Antibody mutations against a Paracoccus STAS domain-containing protein

Target, a STAS domain-containing protein from Paracoccus: MHALPLPETFDRKAVSAFARTLLDHRGADAVLDASGVARMGTLAVELLIAARKQWQADGKTLSIRDASDPFLTTIQAVGASVQLLQTGGPA

Starting antibody Fv, with each chain numbered sequentially: VH: QVQLVQSGAEVKKPGSSVKVSCKASGYTFTSFLISWVRQAPGQGLEYLGYINPKFGSTNYNDKFKGRVTITADKSTSTAYMELSSLRSEDTAVYYCARLGPTGENAGLDVWGQGTMVTVSS VL: DVVMTQSPLSLPVTLGQPASISCRSSQSLSNLMGPNSLYWFQQRPGQSPRRLIYKASNRSSGVPDRFSGSGSGTDFTLKISRVEAEDVGVYYCMQDITQPITFGQGTKLEIK

This is the structural model for those sequences.
């Protein structure tokens, strides 16, 4: 179970590319490495929330680890910390 | 040419097990899920589960919980489905099908020829 | 489980006439990862199922253009503009948005 690195600049173009990468990994548990994230927008947050829901619908788990400070700041600002970081939570 | 070729028909007694093979060719085996679907005579299609051959991870339909095991051998590009504790109602044609996530290959885009499994006492 | 409901289950059609098959899902088949995880399959007598339509409206390679799919959300339709003798068989809708994958009950198309 190897971690998939999130893009350093997680902008609209990177969101599209990463969505394709995620689809190729469906059907197995996945771990996303957020340590390298330097910039991200709200579209990236929306993608990650949707991906966690899709993994759950697939009968698998998608988790995010090692969040960078920019990552944490962004998800806190939009109120998504529980949806993205909590394992097994009541979301 | 993408192709899934299945093992031959089986006649089994109740309480035994059956293992059906599905050999893939013409594509990168680890890039797609392999699913198993069955069809009892005169009936509709019923899904058993999938395997991700890259990681060996599986998901099974709860209806078959504990009786179905799906495996894959990357070295031979072959997936297997084993159904245990067979009953007469397990008599069906069993299909493997490739499961793709996106684009032209989305869904169950290529099917094996089917394997008839007959369970009779 | 997502319930897929087909209508009609039996469809006798005169050659050359249109046919229409409805499929309704118990939940939306779209999300941000991709729209309309709905598929149509044809199973001719004695054969494996064959994918006709993927992602609700895209025709598979080699499928005649008289076949078309439409719909979104929970309500989907397969249409055959002019039925030919080779179209006899059973048609299934399917979703793959949520495990387990589920199929409609099937619609048996026959020439009357």

All structures and binding effects described here are predicted by computation, not measured in a laboratory.

1. The mutations H:S57L and H:T58W come out far behind the starting design in the prediction (H: and L: mark the antibody's heavy and light chains, and target residues have no prefix). Both positions lie in CDR-H2, where H:S57 hydrogen-bonds to the backbone of G27 and rests against A28, while the backbone of H:T58 bonds to K60. The variant cannot be placed reliably on the target. Larger side chains may crowd these closely held loops, but the effects of the two mutations cannot be separated. The starting design remains the reference, the best design so far, on which the next step builds.

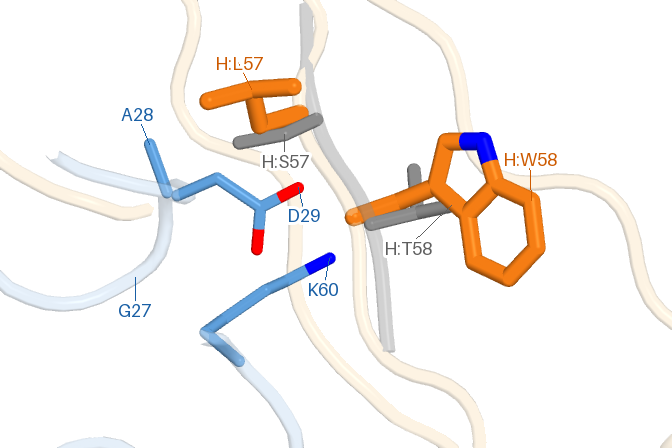
H:S57L and H:T58W are overlaid on the reference pose near G27, A28 and K60, with old side chains gray, new ones orange and target residues blue. Throughout, dashed lines are the polar contacts of just the one model drawn; only those that persist from model to model count as bonds in the text.

2. H:N52Y, also in CDR-H2, comes out far ahead in the prediction. The asparagine hydrogen-bonds to the backbone of R26, whereas the tyrosine reaches the backbone of D24 and lies along R26, G27 and A28. Nearby, H:Y50 moves its hydrogen bond from the backbone of D58 to that of G27, H:S57 gains a bond to K60, and H:L33 loses its close contact with G27. Tyrosine probably suits this site because its ring can cover the loop while its hydroxyl reaches the end of the adjoining helix. This variant becomes the reference.

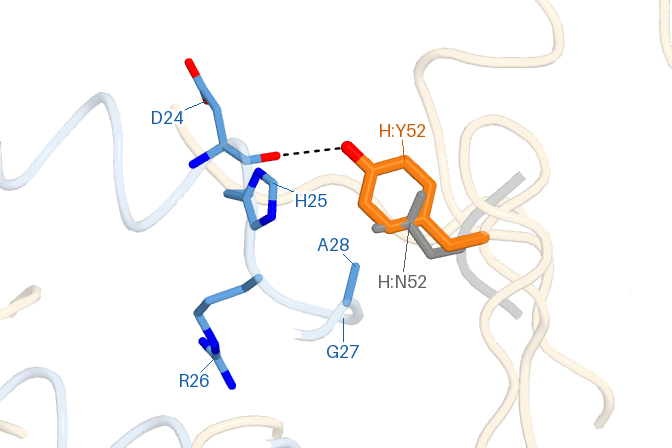
H:N52Y is shown with target residues D24 through A28.

3. Together, H:Y50L and H:T102I are predicted to be very harmful. In the reference, H:Y50 of CDR-H2 lies against G27 and bonds to its backbone, and H:T102 of CDR-H3 touches L23. No dependable binding arrangement emerges for the variant. Each mutation removes a hydroxyl, and leucine also gives up a flat ring suited to lying over glycine. The loss at H:50 is a plausible cause, although this step does not isolate it. Neither mutation is kept.

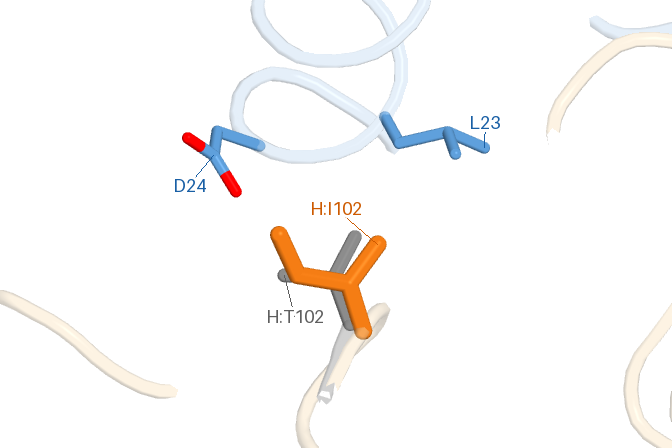
H:T102I is overlaid on the reference pose beside L23 and D24.

4. The pair H:L33F and H:T102S falls far behind in the prediction. H:L33, in CDR-H1, only grazes R26 and G27, while H:T102 sits against L23. The variant's position is too uncertain to assign new contacts. Phenylalanine may be too bulky beside the target loop, or serine may miss the methyl group that threonine offers to L23. The reference stands.

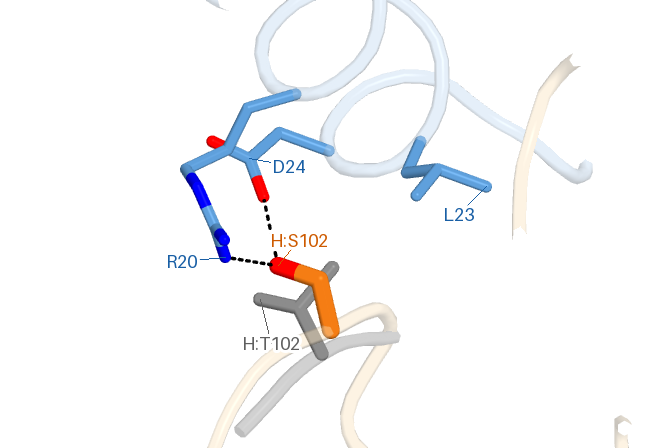
H:T102S is shown with R20, L23 and D24.

5. Combining H:F55T with L:L32I is predicted to be strongly harmful. The ring of H:F55 in CDR-H2 contacts the target histidines H2 and H25 as well as A28, but threonine only brushes A28. In CDR-L1, L:L32 lies against E46, L47 and A50, of which isoleucine retains just E46. H:Y52 also loses its bond to D24 and its contact with R26 and G27, although H:L33 regains G27. Contact thins at both mutated sites, so either could be responsible, and both mutations are dropped.

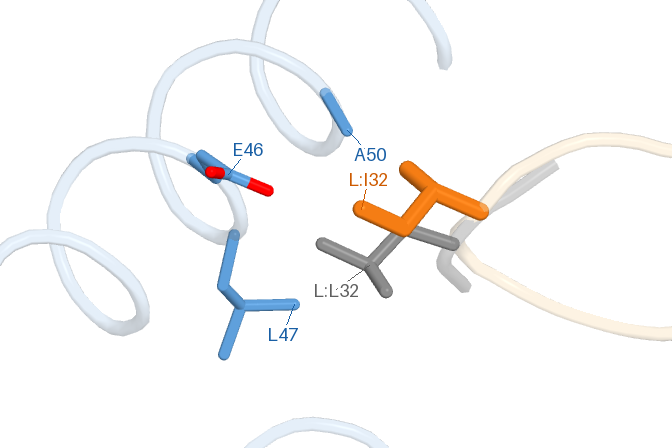
L:L32I is shown with E46, L47 and A50.

6. With L:M33L and L:T98Q, the design comes out ahead in the prediction. In CDR-L1, L:M33 nestles between two target helices, touching L22 and L23 on one and A50, A51 and Q54 on the other. Leucine keeps L23, A50 and Q54. In CDR-L3, glutamine meets A57 just as threonine does. The contacts do not explain the gain, though the less flexible leucine may be easier to hold in this largely nonpolar patch. Both mutations enter the reference, with neither credited alone.

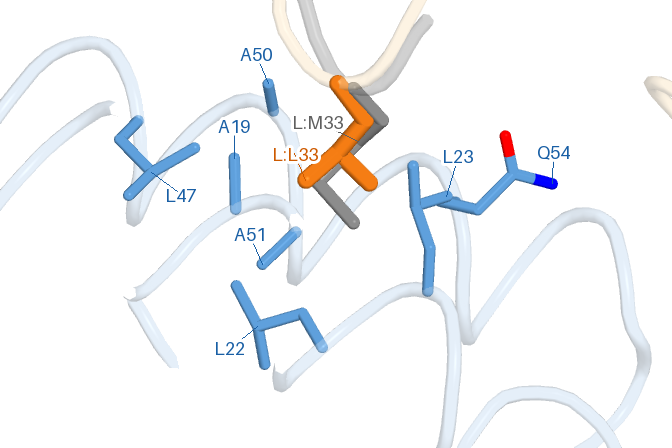
L:M33L is shown among target residues including L22, L23, A50, A51 and Q54.

7. L:L32F and L:L33D put the design far behind in the prediction. Both reference leucines touch A50, and L:L33 also meets L23 and Q54. The modelled variant has no well-defined place on the target. Aspartate would bring a charge into a largely nonpolar patch, where shedding its water is costly, and phenylalanine may fit poorly against the helix. Both leucines stay.

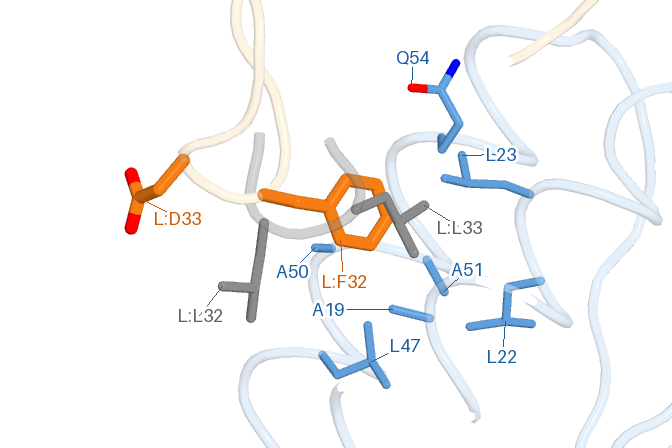
L:L32F and L:L33D are shown with L22, L23, L47, A50 and Q54.

8. On its own, L:L32K is predicted to be very harmful. The leucine rests on A50, and with lysine the complex is no longer modelled reliably. The nearby E46 might look like a salt-bridge partner, but an opposite charge in the vicinity does not guarantee a gain. This position seems to need the shape and nonpolar surface of leucine, which is retained.

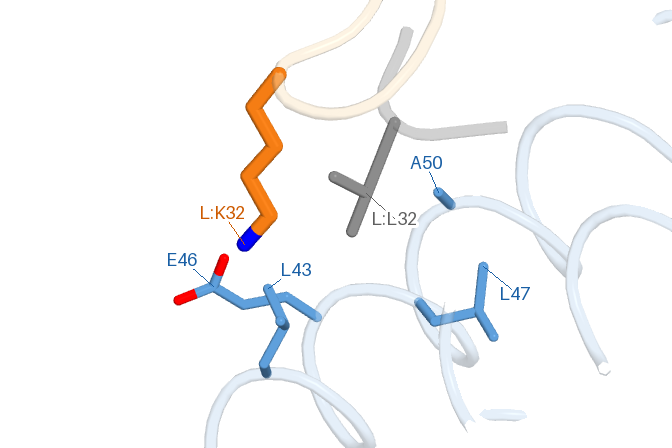
L:L32K is overlaid on the reference pose near L43, E46, L47 and A50.

9. A variant carrying H:L33Y and L:Q98L comes out far behind in the prediction. In the reference, H:L33 makes only glancing contact with R26 and G27, and L:Q98 touches A57. The new contacts cannot be read with confidence. As in step 4, an aromatic ring at H:33 accompanies a large loss, which suggests limited room there, but both steps include a second mutation. The reference is unchanged.

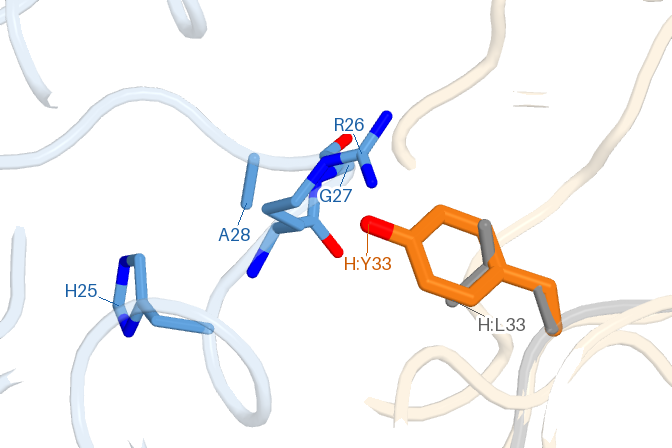
H:L33Y is overlaid on the reference pose beside H25, R26, G27 and A28.

10. H:F55Q with H:T58W is predicted to be highly harmful. H:F55 lies against H25 and A28, and H:T58 bonds to K60 through its backbone. The variant yields no trustworthy bound structure. Glutamine removes the aromatic face presented to H25, while tryptophan adds bulk where the existing bond needs only main-chain atoms. H:T58W also appears in step 1 but is never tested alone, so its share remains uncertain. Neither mutation is carried forward.

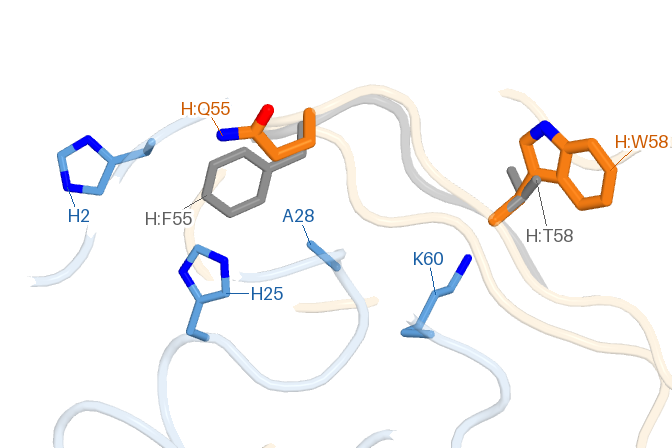
H:F55Q and H:T58W are overlaid on the reference pose with target residues H2, H25, A28 and K60.

11. The single mutation H:Y52L lands far behind in the prediction. Tyrosine bonds to the backbone of D24 and covers H25, R26 and G27, whereas leucine merely skims R26, G27 and A28. Read with step 2, this suggests that hydrophobicity is not enough here, since both leucine and asparagine lack the reach and flat surface of tyrosine. H:Y52 stays.

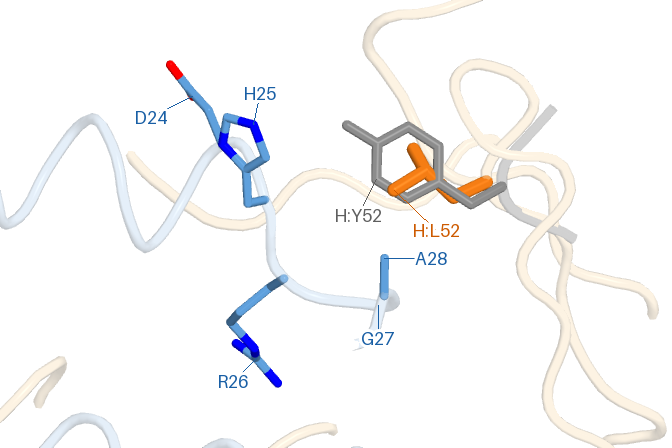
H:Y52L is shown with target residues D24 through A28.

12. H:S57D is predicted to do substantial harm. Serine fits against A28 and hydrogen-bonds to K60 and the backbone of G27, while the aspartate variant has no reliable placement. Aspartate could in principle pair with K60, but it is larger and cannot donate a hydrogen bond as a hydroxyl does. Its charge may also be unwelcome beside a backbone carbonyl. The reference keeps serine.

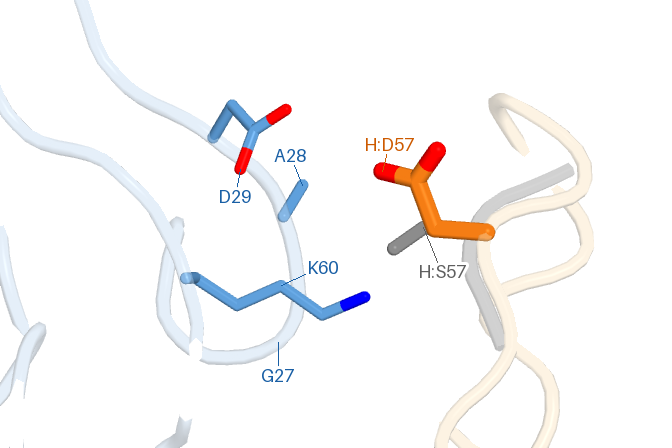
H:S57D is overlaid on the reference pose near G27, A28, D29 and K60.

13. Together, H:F55Y and H:P101H come out ahead in the prediction. H:Y55 preserves the ring's contacts with H25 and A28 and adds a hydrogen bond to H25. In CDR-H3, proline touches only L23, whereas histidine also bonds to the L23 backbone and lies against R26. Elsewhere, H:T102 gains contact with R20 and a hydrogen bond to D24, and L:D96 forms a salt bridge with R26. Both mutations add polar bonds while preserving existing contact, which may explain the gain, though their shares are unknown. The pair joins the reference.

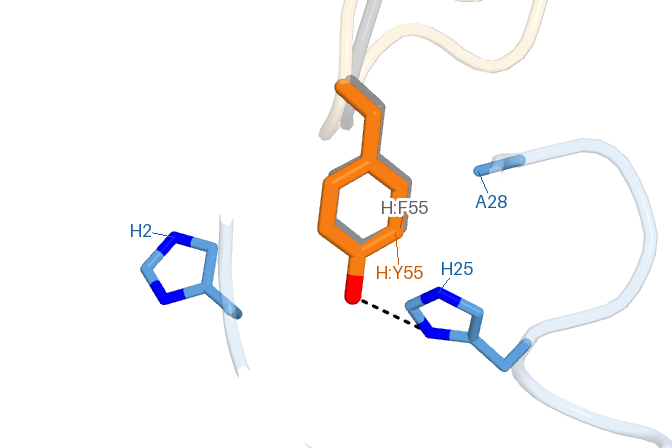
H:F55Y is shown with target residues H2, H25 and A28.

14. L:Q98E is predicted to be very harmful. Glutamine rests against A57, and the glutamate variant cannot be positioned with any certainty. Because the two side chains are almost the same shape, charge is the likely cause, perhaps through repulsion from the neighbouring D58. Glutamine is retained.

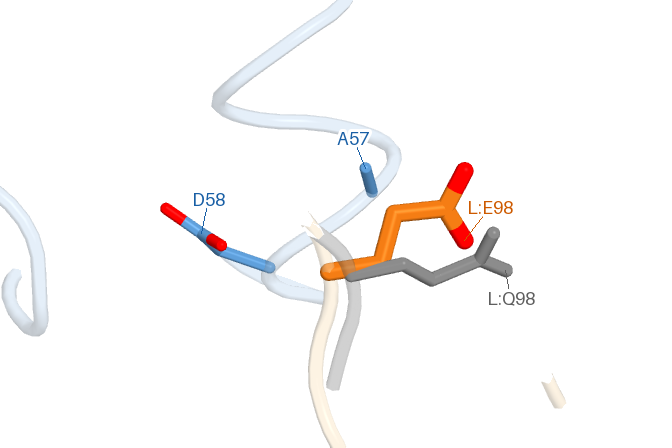
L:Q98E is overlaid on the reference pose beside A57 and D58.

15. At the same position, L:Q98M is predicted to be harmless, finishing about level with the reference. Methionine touches A57 as glutamine does, so the amide appears dispensable. This tolerance supports the charge explanation in step 14 and hints that H:L33Y may be the larger problem in step 9. With no clear gain, the reference keeps L:Q98.

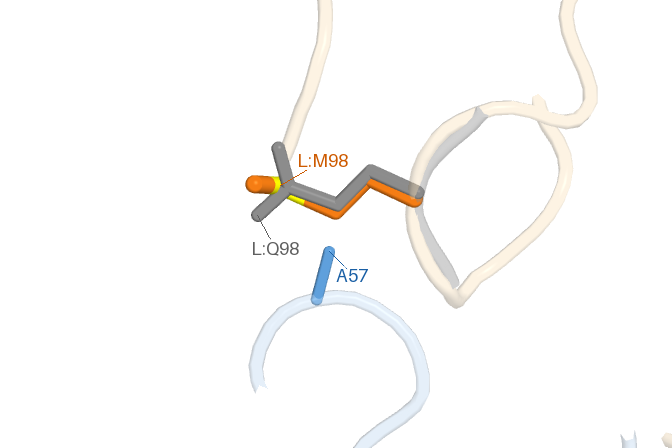
L:Q98M is shown beside A57.

16. H:S57G comes out behind in the prediction. Serine engages G27, A28 and K60, but glycine makes no lasting contact with the target, and H:H101 loses its bond to the L23 backbone as well. The setback is smaller than with aspartate, suggesting that leaving this space empty costs less than filling it with an unsuitable group. Serine again stays.

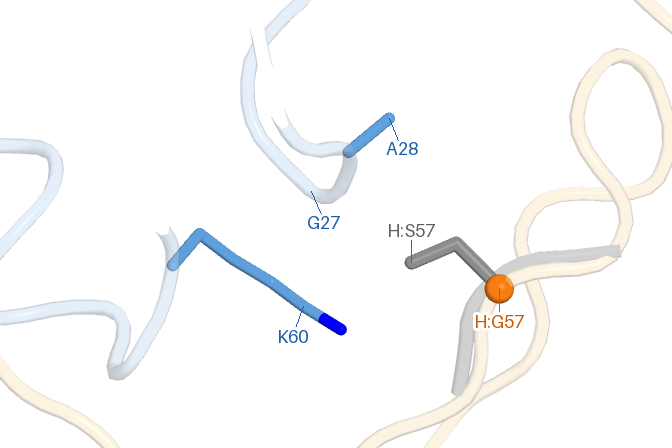
H:S57G is shown with G27, A28 and K60.

17. With H:Y55M, the design falls far behind in the prediction. Methionine still touches A28 but loses both the contact and the hydrogen bond with H25. The effect spreads: H:Y52 parts from H25, H:H101 loses its bond to L23, and the salt bridge between L:D96 and R26 disappears. An aromatic ring here probably helps seat the surrounding loops, a reading consistent with the threonine and glutamine variants in steps 5 and 10. The mutation is not kept.

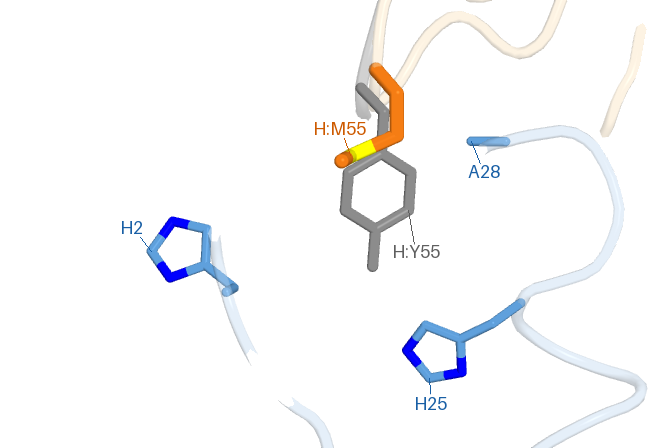
H:Y55M is shown with target residues H2, H25 and A28.

The best design overall is the reference from step 13, which carries H:N52Y, H:F55Y, H:P101H, L:M33L and L:T98Q. It comes out far ahead of the starting design in the prediction, and its interface is modelled with confidence.

Final sequence: VH: QVQLVQSGAEVKKPGSSVKVSCKASGYTFTSFLISWVRQAPGQGLEYLGYIYPKYGSTNYNDKFKGRVTITADKSTSTAYMELSSLRSEDTAVYYCARLGHTGENAGLDVWGQGTMVTVSS VL: DVVMTQSPLSLPVTLGQPASISCRSSQSLSNLLGPNSLYWFQQRPGQSPRRLIYKASNRSSGVPDRFSGSGSGTDFTLKISRVEAEDVGVYYCMQDIQQPITFGQGTKLEIK

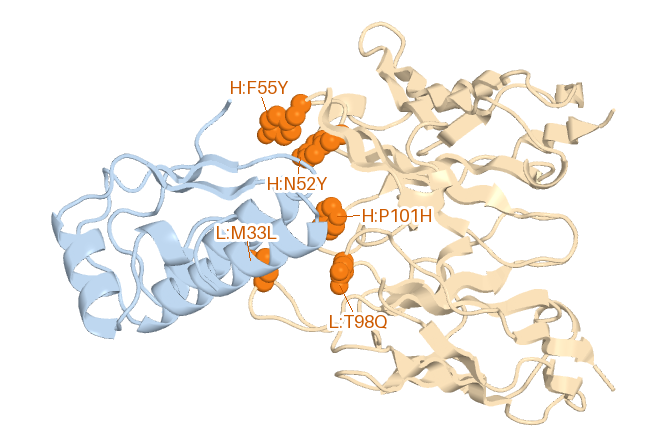
The whole final complex is shown with the target pale blue, the antibody pale orange and the side chains that differ from the start as orange spheres.

Against this target, the predictions favor a binder whose CDR-H2 follows the stretch from D24 to A28 closely and bonds to its exposed backbone. The clearest preferences, each supported by single mutations, are tyrosine at H:52, an aromatic ring at H:55 and the small hydroxyl side chain of serine at H:57. Tyrosine at H:50 covers G27, while histidine at H:101 and threonine at H:102 engage the region around L23, although these positions are varied only in pairs.

On the light chain, the predictions favor leucines at L:32 and L:33 against the target's helices, and an uncharged side chain such as glutamine or methionine at L:98 beside A57. Polar contacts from unvaried residues complete the modelled interface: L:D96 with R26, L:N31 and the backbone of L:I97 with Q54, and the backbone of L:Q99 with A57.

The predictions argue against negative charge at H:57 or L:98, lysine at L:32, and loss of the rings at H:52 or H:55. With less certainty, because the evidence comes from paired mutations, they also disfavor aspartate at L:33 and bulky aromatic side chains at H:33 or H:58.